# Side-chain replacements in a minibinder against RsbS

The target was RsbS, the bacterial antagonist of RsbT, and the binder was an 89-residue miniprotein.

Target sequence: MLIDISSLSMVDSFIGRMLANISSMSRILDAETVVVGMQPAVAITLVELGLEMKGVKTALNVDKGMELLAASINQQEPPL

Starting binder: SDALVDQFLEIINGGGPDDFYAHVERHIARIPDEQLRQLARLFFYAVRSHLKAIHNSRGKFSEDEKREIVEELVSLINEFAAYIEARLQ

The predicted pose of the binder on its target:
């Protein structure tokens, strides 16, 4: 899943928590998530809020995010 | 009342009506603030992507596990709707 947040110039604590919850759901579903277009001010705010998006990669733009997503995809079925 | 959980469960099991997504998109398009409208589109894209991932899981999840994931999605939607209402002044 590729999430483009380039239109977000700032985030409050609610939006930061929402992004963290979305990434947690992606991990449960074994879905790879790449966030693109994160402005520096948004990244700083997420760190200051103590929000971790475990299993989420970041990239500069959609093209780079698509490269990360393609490289990270393993067609592995889970064990029985 | 709001049977959103049941509607999402129908969607992930392949039985839900496709016009539900179009209905939500029309409501999003009516949000007057451009920043909030783009945020709502981003959030709804994430919701649809998660519903599709559950649908494609091919039995990875029990019906109880599917319900738990759907209930979390609905809780986030309700919180997001309240956030949007508060910011429309």
């Amino acid at each position: 899943m590729l999430i483009d947040i380039s239109s977000l110039s700032m985030v409050d604590s609610f939006i930061g928590r929402m992004l963290a919850n979305i990434s947690s759901m992606s991990r449960i579903l074994d879905a790879e998530t790449v966030v693109v277009g994160m402005q520096p001010a948004v990244a700083i705010t997420l760190v200051e809020l103590g929000l971790e998006m475990k299993g989420v990669k970041t990239a500069l733009n959609v093209d780079k995010g698509m490269e990360l997503l393609a490289a990270s995809i393993n067609q592995q079925e889970p064990p029985l | 009342s709001d049977a959103l959980v049941d509607q999402f469960l129908e969607i992930i099991n392949g039985g839900g009506p496709d016009d539900f997504y179009a209905h939500v998109e029309r409501h999003i398009a009516r949000i007057p603030d451009e920043q909030l409208r783009q945020l709502a589109r981003l959030f709804f894209y994430a919701v649809r992507s998660h519903l599709k991932a559950i649908h494609n899981s091919r039995g990875k999840f029990s019906e109880d596990e599917k319900r738990e994931i759907v209930e979390e999605l609905v809780s986030l939607i309700n919180e997001f709707a309240a956030y949007i209402e508060a910011r429309l002044q």

The site was a largely hydrophobic surface comprising the target's opening strand, the following loop and the helical stretch from Phe14 to Leu29. The binder's third and fourth helices lay against it. All structures and effects described here are a structural model's predictions, plausible but untested by experiment.

## 1. p.Ile69Leu

For the p.Ile69Leu variant, predicted binding improved over the starting design. In the binder's fourth helix, both residues only grazed target Met25, Ile28 and Leu29, so their contacts did not explain the gain. Leucine generally suits helices better, which may have helped. It was carried forward.

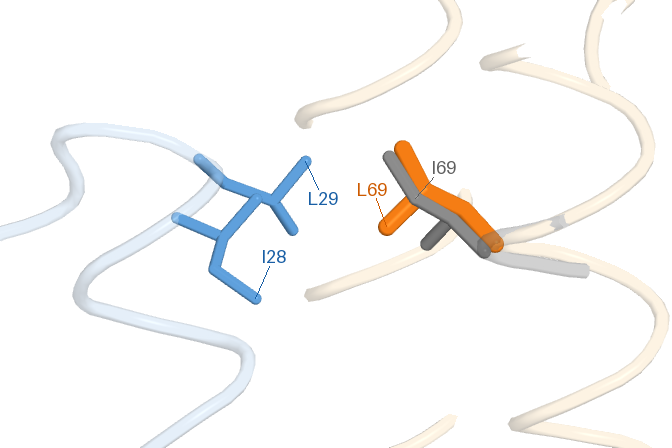
The p.Ile69Leu replacement near target Ile28 and Leu29, with the old side chain gray, the new one orange and target residues blue. These views use one predicted model apiece and draw its polar contacts as dashes; the text follows the consensus of the predictions, so the two can differ.

## 2. p.Tyr83Arg

One would have expected the p.Tyr83Arg variant to bind more weakly than the running best. Tyrosine, in the fourth helix, had hydrogen-bonded to target Asp12 and rested against Asp12, Phe14 and Ile15. The variant could not be placed reliably, leaving its contacts unknown, but losing the ring was a plausible cost. Tyrosine stayed.

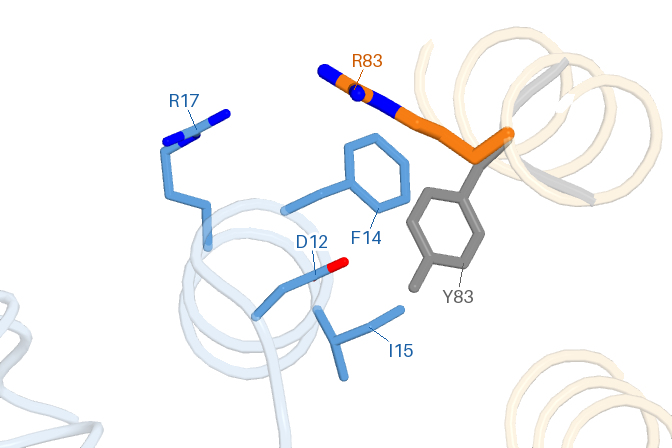
The p.Tyr83Arg variant overlaid on the earlier pose, with target Asp12, Phe14, Ile15 and Arg17.

## 3. p.Lys60Tyr

When p.Lys60Tyr was introduced into the running best, predicted binding declined. The lysine, in the third helix, had formed a salt bridge with target Asp30, which neutral tyrosine could not reproduce. No dependable pose emerged, so this explanation was tentative. Lysine was retained.

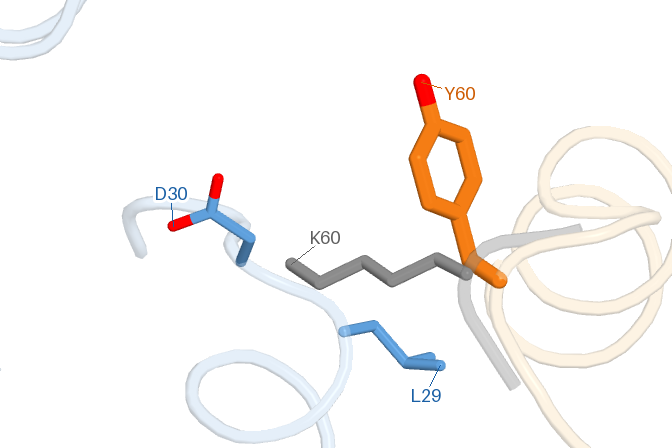
The p.Lys60Tyr replacement with target Leu29 and Asp30.

## 4. p.Leu76Met

All told, the p.Leu76Met variant was predicted to bind more strongly. From the fourth helix, leucine had touched target Asn21, whereas methionine also reached Ile22, and binder Leu69 settled against target Met25. The longer, flexible chain probably fitted this hydrophobic surface better. The variant became the running best.

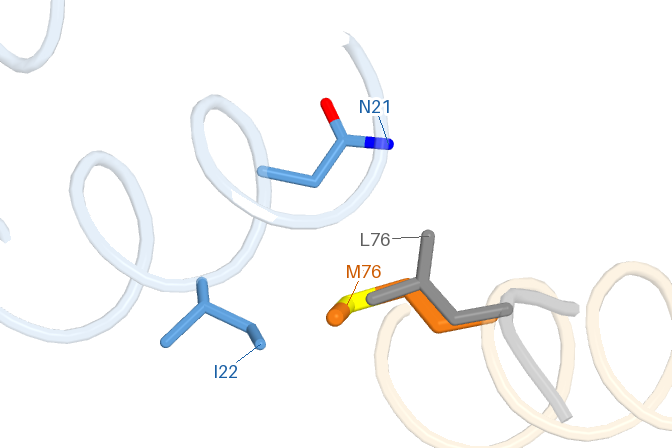
The p.Leu76Met replacement beside target Asn21 and Ile22.

## 5. p.Ala53Thr and p.Leu69Val

With p.Ala53Thr and p.Leu69Val together, predicted binding deteriorated. Threonine kept alanine's contact from the third helix to target Leu29, while position 69 exchanged target Met25 for Leu29. Both new residues branch at the beta carbon, which helices tend to disfavor, but neither could be blamed individually. Both were discarded.

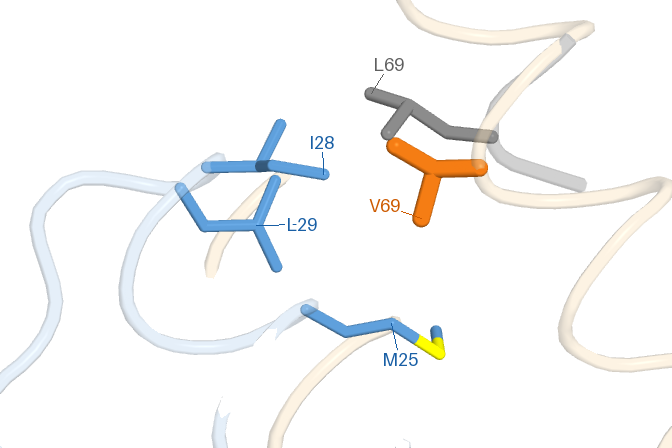
The p.Leu69Val replacement with target Met25, Ile28 and Leu29.

## 6. p.His50Leu

One would have expected the p.His50Leu variant to bind about as tightly as the running best. Histidine, in the third helix, had touched target Met1, Ile22, Met25 and Leu29, hydrogen-bonding to Ser26 and the Ile22 backbone. Leucine lost those bonds and Leu29 but contacted the other four residues, suggesting that nonpolar packing could compensate. Histidine remained.

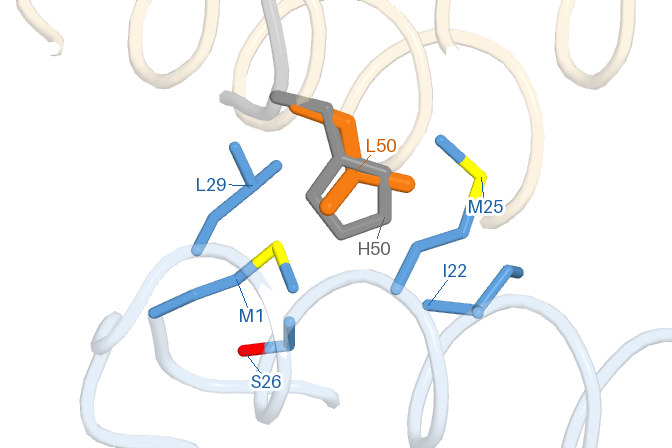
The p.His50Leu replacement among target Met1, Ile22, Met25, Ser26 and Leu29.

## 7. p.Arg58Pro

When p.Arg58Pro was introduced, computed binding held steady. Neither residue made lasting contact with the target. Proline usually disrupts helices, but was perhaps tolerated this near the third helix's end. It was not adopted.

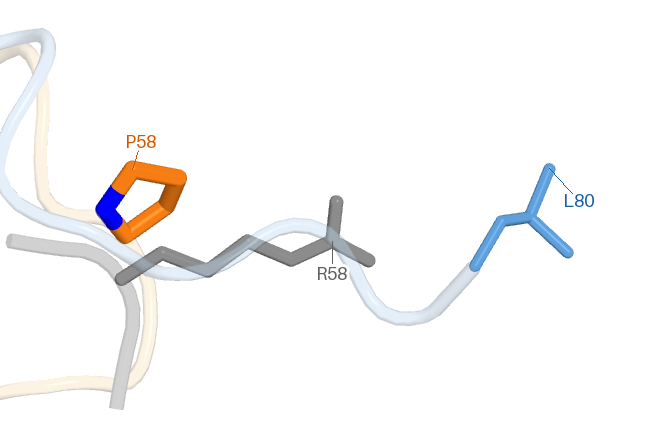
The p.Arg58Pro replacement, shown with target Leu80.

## 8. p.Ser49Trp

Overall, the p.Ser49Trp variant was predicted to bind more strongly. Serine, in the third helix, had touched only target Met1; tryptophan spanned Met1, Ser26 and Ala31, probably burying more surface. Farther away, binder Gln35 gained hydrogen bonds to target Ser7 and Ser9, although binder His50 and Ala53 lost some contacts. Tryptophan joined the running best.

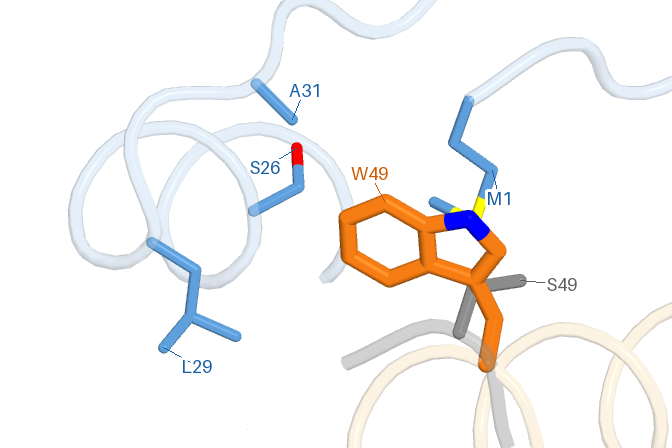
The p.Ser49Trp replacement with target Met1, Ser26, Leu29 and Ala31.

## 9. p.Lys60Trp

For the p.Lys60Trp variant, modelled binding deteriorated. The salt bridge to target Asp30 disappeared, and tryptophan found no stable contact instead. Together with the tyrosine result, this suggested that positive charge served here better than aromatic bulk. Lysine stayed.

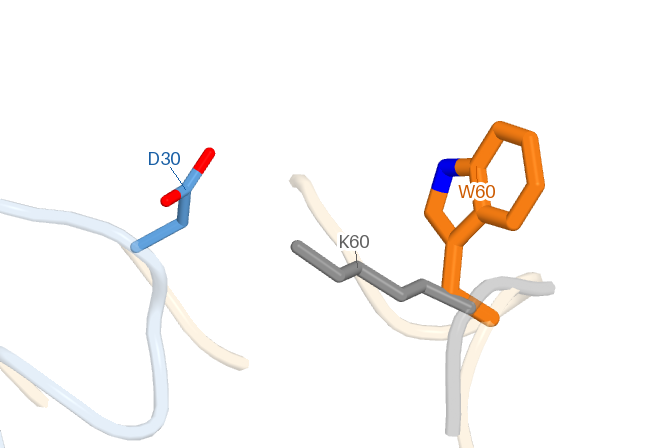
The p.Lys60Trp replacement with target Asp30.

## 10. p.Trp49Lys

One would have expected the p.Trp49Lys variant to bind more weakly than the running best. Lysine kept target Met1 but relinquished Ser26 and Ala31. Like serine, it apparently could not cover this uncharged patch as a broad ring could. Tryptophan was retained.

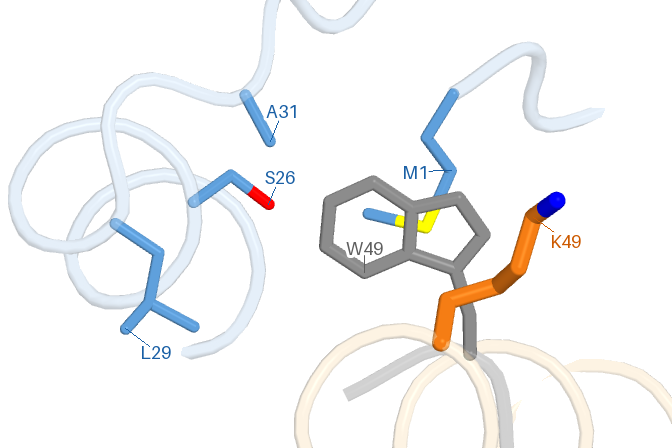
The p.Trp49Lys replacement with target Met1, Ser26, Leu29 and Ala31.

## 11. p.Leu42Ile and p.Ser57Arg

When p.Leu42Ile and p.Ser57Arg were introduced into the third helix, predicted binding improved. Position 42 shifted its hydrophobic contacts from target Ile3 and Ile5 to Ile5 and Leu8. At 57, where serine had made no lasting contact, the longer arginine lay against target Leu29 and hydrogen-bonded to its backbone. Either change could have helped, and both were carried forward.

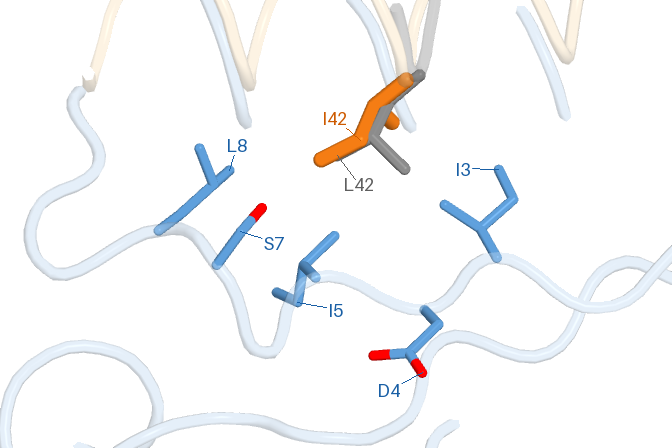
The p.Leu42Ile replacement with target Ile3, Asp4, Ile5, Ser7 and Leu8.

## 12. p.Ile42Val

All told, the p.Ile42Val variant was predicted to bind much as before. Isoleucine had nestled against target Ile5 and Leu8, whereas the shorter valine merely brushed Ile3, Asp4 and Ile5. Close packing here therefore seemed dispensable. Isoleucine remained.

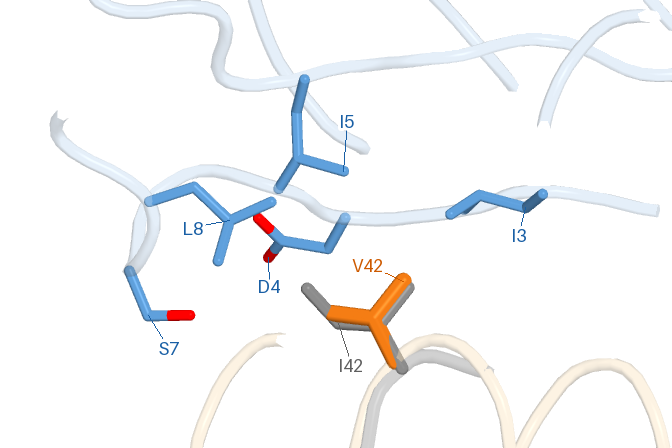
The p.Ile42Val replacement with target Ile3, Asp4, Ile5, Ser7 and Leu8.

## 13. p.Arg57Ser and p.Glu79Val

With p.Arg57Ser and p.Glu79Val, predicted binding persisted essentially unchanged. Serine gave up arginine's contacts with target Leu29, while in the fourth helix valine packed against target Phe14, which glutamate had only skimmed. A loss and a gain may have cancelled, or both may have mattered little. Neither was kept.

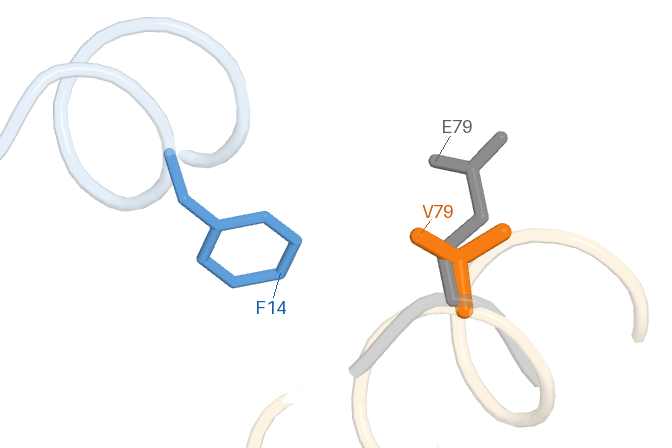
The p.Glu79Val replacement beside target Phe14.

## 14. p.Ala46Leu and p.Met76Glu

One would have expected the variant carrying p.Ala46Leu and p.Met76Glu to bind more weakly than the running best. In the third helix, leucine added target Met1 and Ile3 to alanine's contact with Ile22. Glutamate hydrogen-bonded to target Asn21 but lost methionine's hold on Ile22 and Met25. Charge beside these nonpolar residues was a plausible cause, as was crowding at 46. Both replacements were dropped.

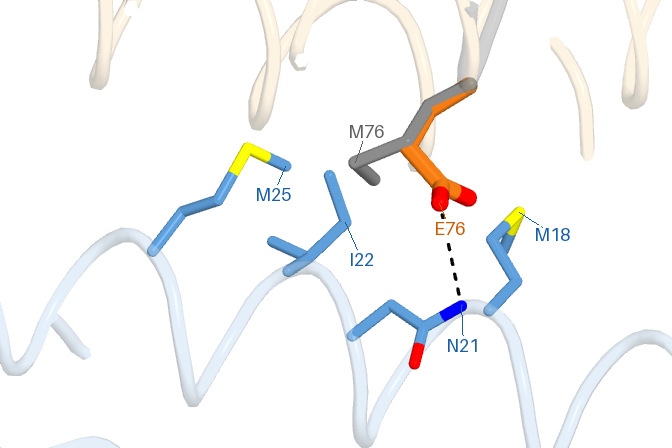
The p.Met76Glu replacement with target Met18, Asn21, Ile22 and Met25.

## 15. p.Arg57Lys

When p.Arg57Lys was introduced, predicted binding held steady. Lysine preserved the hydrogen bond to the target's Leu29 backbone and traded packing on that residue for a salt bridge with Asp30. Either long, positive side chain seemed suitable. Arginine stayed.

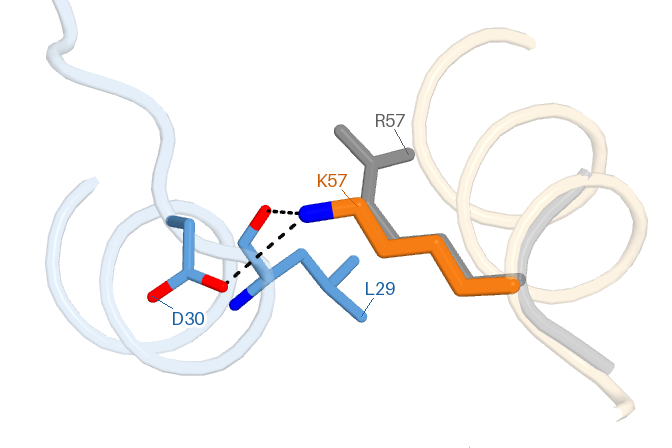
The p.Arg57Lys replacement beside target Leu29 and Asp30.

## 16. p.Tyr83Ile

On balance, the p.Tyr83Ile variant was predicted to bind more weakly. Isoleucine still touched target Phe14 but lost both the hydrogen bond and the packing with Asp12. Since arginine had also fared worse, tyrosine's combination of ring and hydroxyl probably suited this mixed surface. Tyrosine was retained.

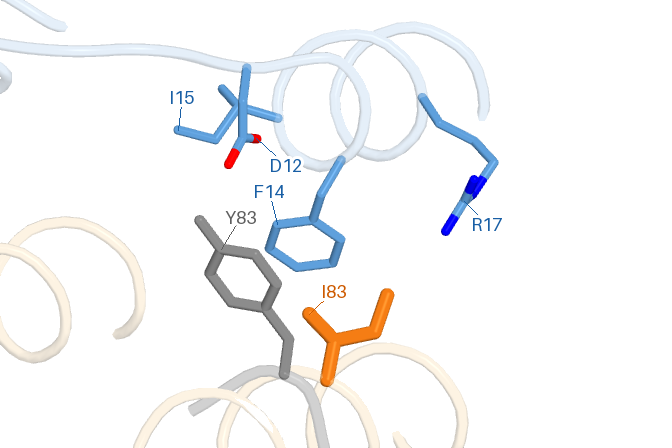
The p.Tyr83Ile replacement with target Asp12, Phe14, Ile15 and Arg17.

## The resulting design

The overall best came from round 11 and carried p.Leu42Ile, p.Ser49Trp, p.Ser57Arg, p.Ile69Leu and p.Leu76Met. It was predicted to bind far better than the start, with a confidently modelled interface.

Final binder: SDALVDQFLEIINGGGPDDFYAHVERHIARIPDEQLRQLARIFFYAVRWHLKAIHNRRGKFSEDEKRELVEELVSMINEFAAYIEARLQ

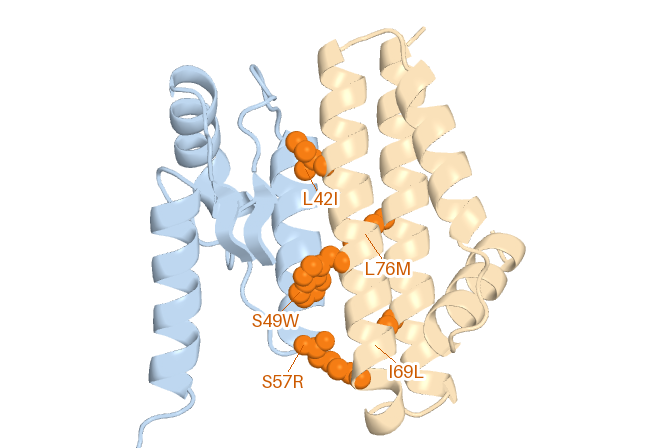
The final complex, with the target pale blue, the binder pale orange and side chains differing from the start as orange spheres.

## What the predictions favored

The predictions favored broad hydrophobic coverage with polar contacts at its edges. The best-supported binder choices were a large ring at 49 over target Met1, Ser26 and Ala31, flexible methionine at 76 against Asn21, Ile22 and Met25, and tyrosine at 83 between Asp12 and Phe14. Leucine was preferred to isoleucine at 69. Lysine outperformed aromatics at 60, although its salt bridge was not evident in the final model.

Binder Leu39, Phe43, Ile54, Phe61, Leu73 and Phe80 supplied further packing, and Gln35 and Arg87 supplied polar contacts, but none was varied. There was latitude for isoleucine or valine at 42, histidine or leucine at 50, and arginine or lysine at 57.

The predictions argued against serine or lysine at 49, aromatics at 60, and arginine or isoleucine at 83. They also disfavored threonine at 53 with valine at 69, and leucine at 46 with glutamate at 76, though these were tested only as pairs.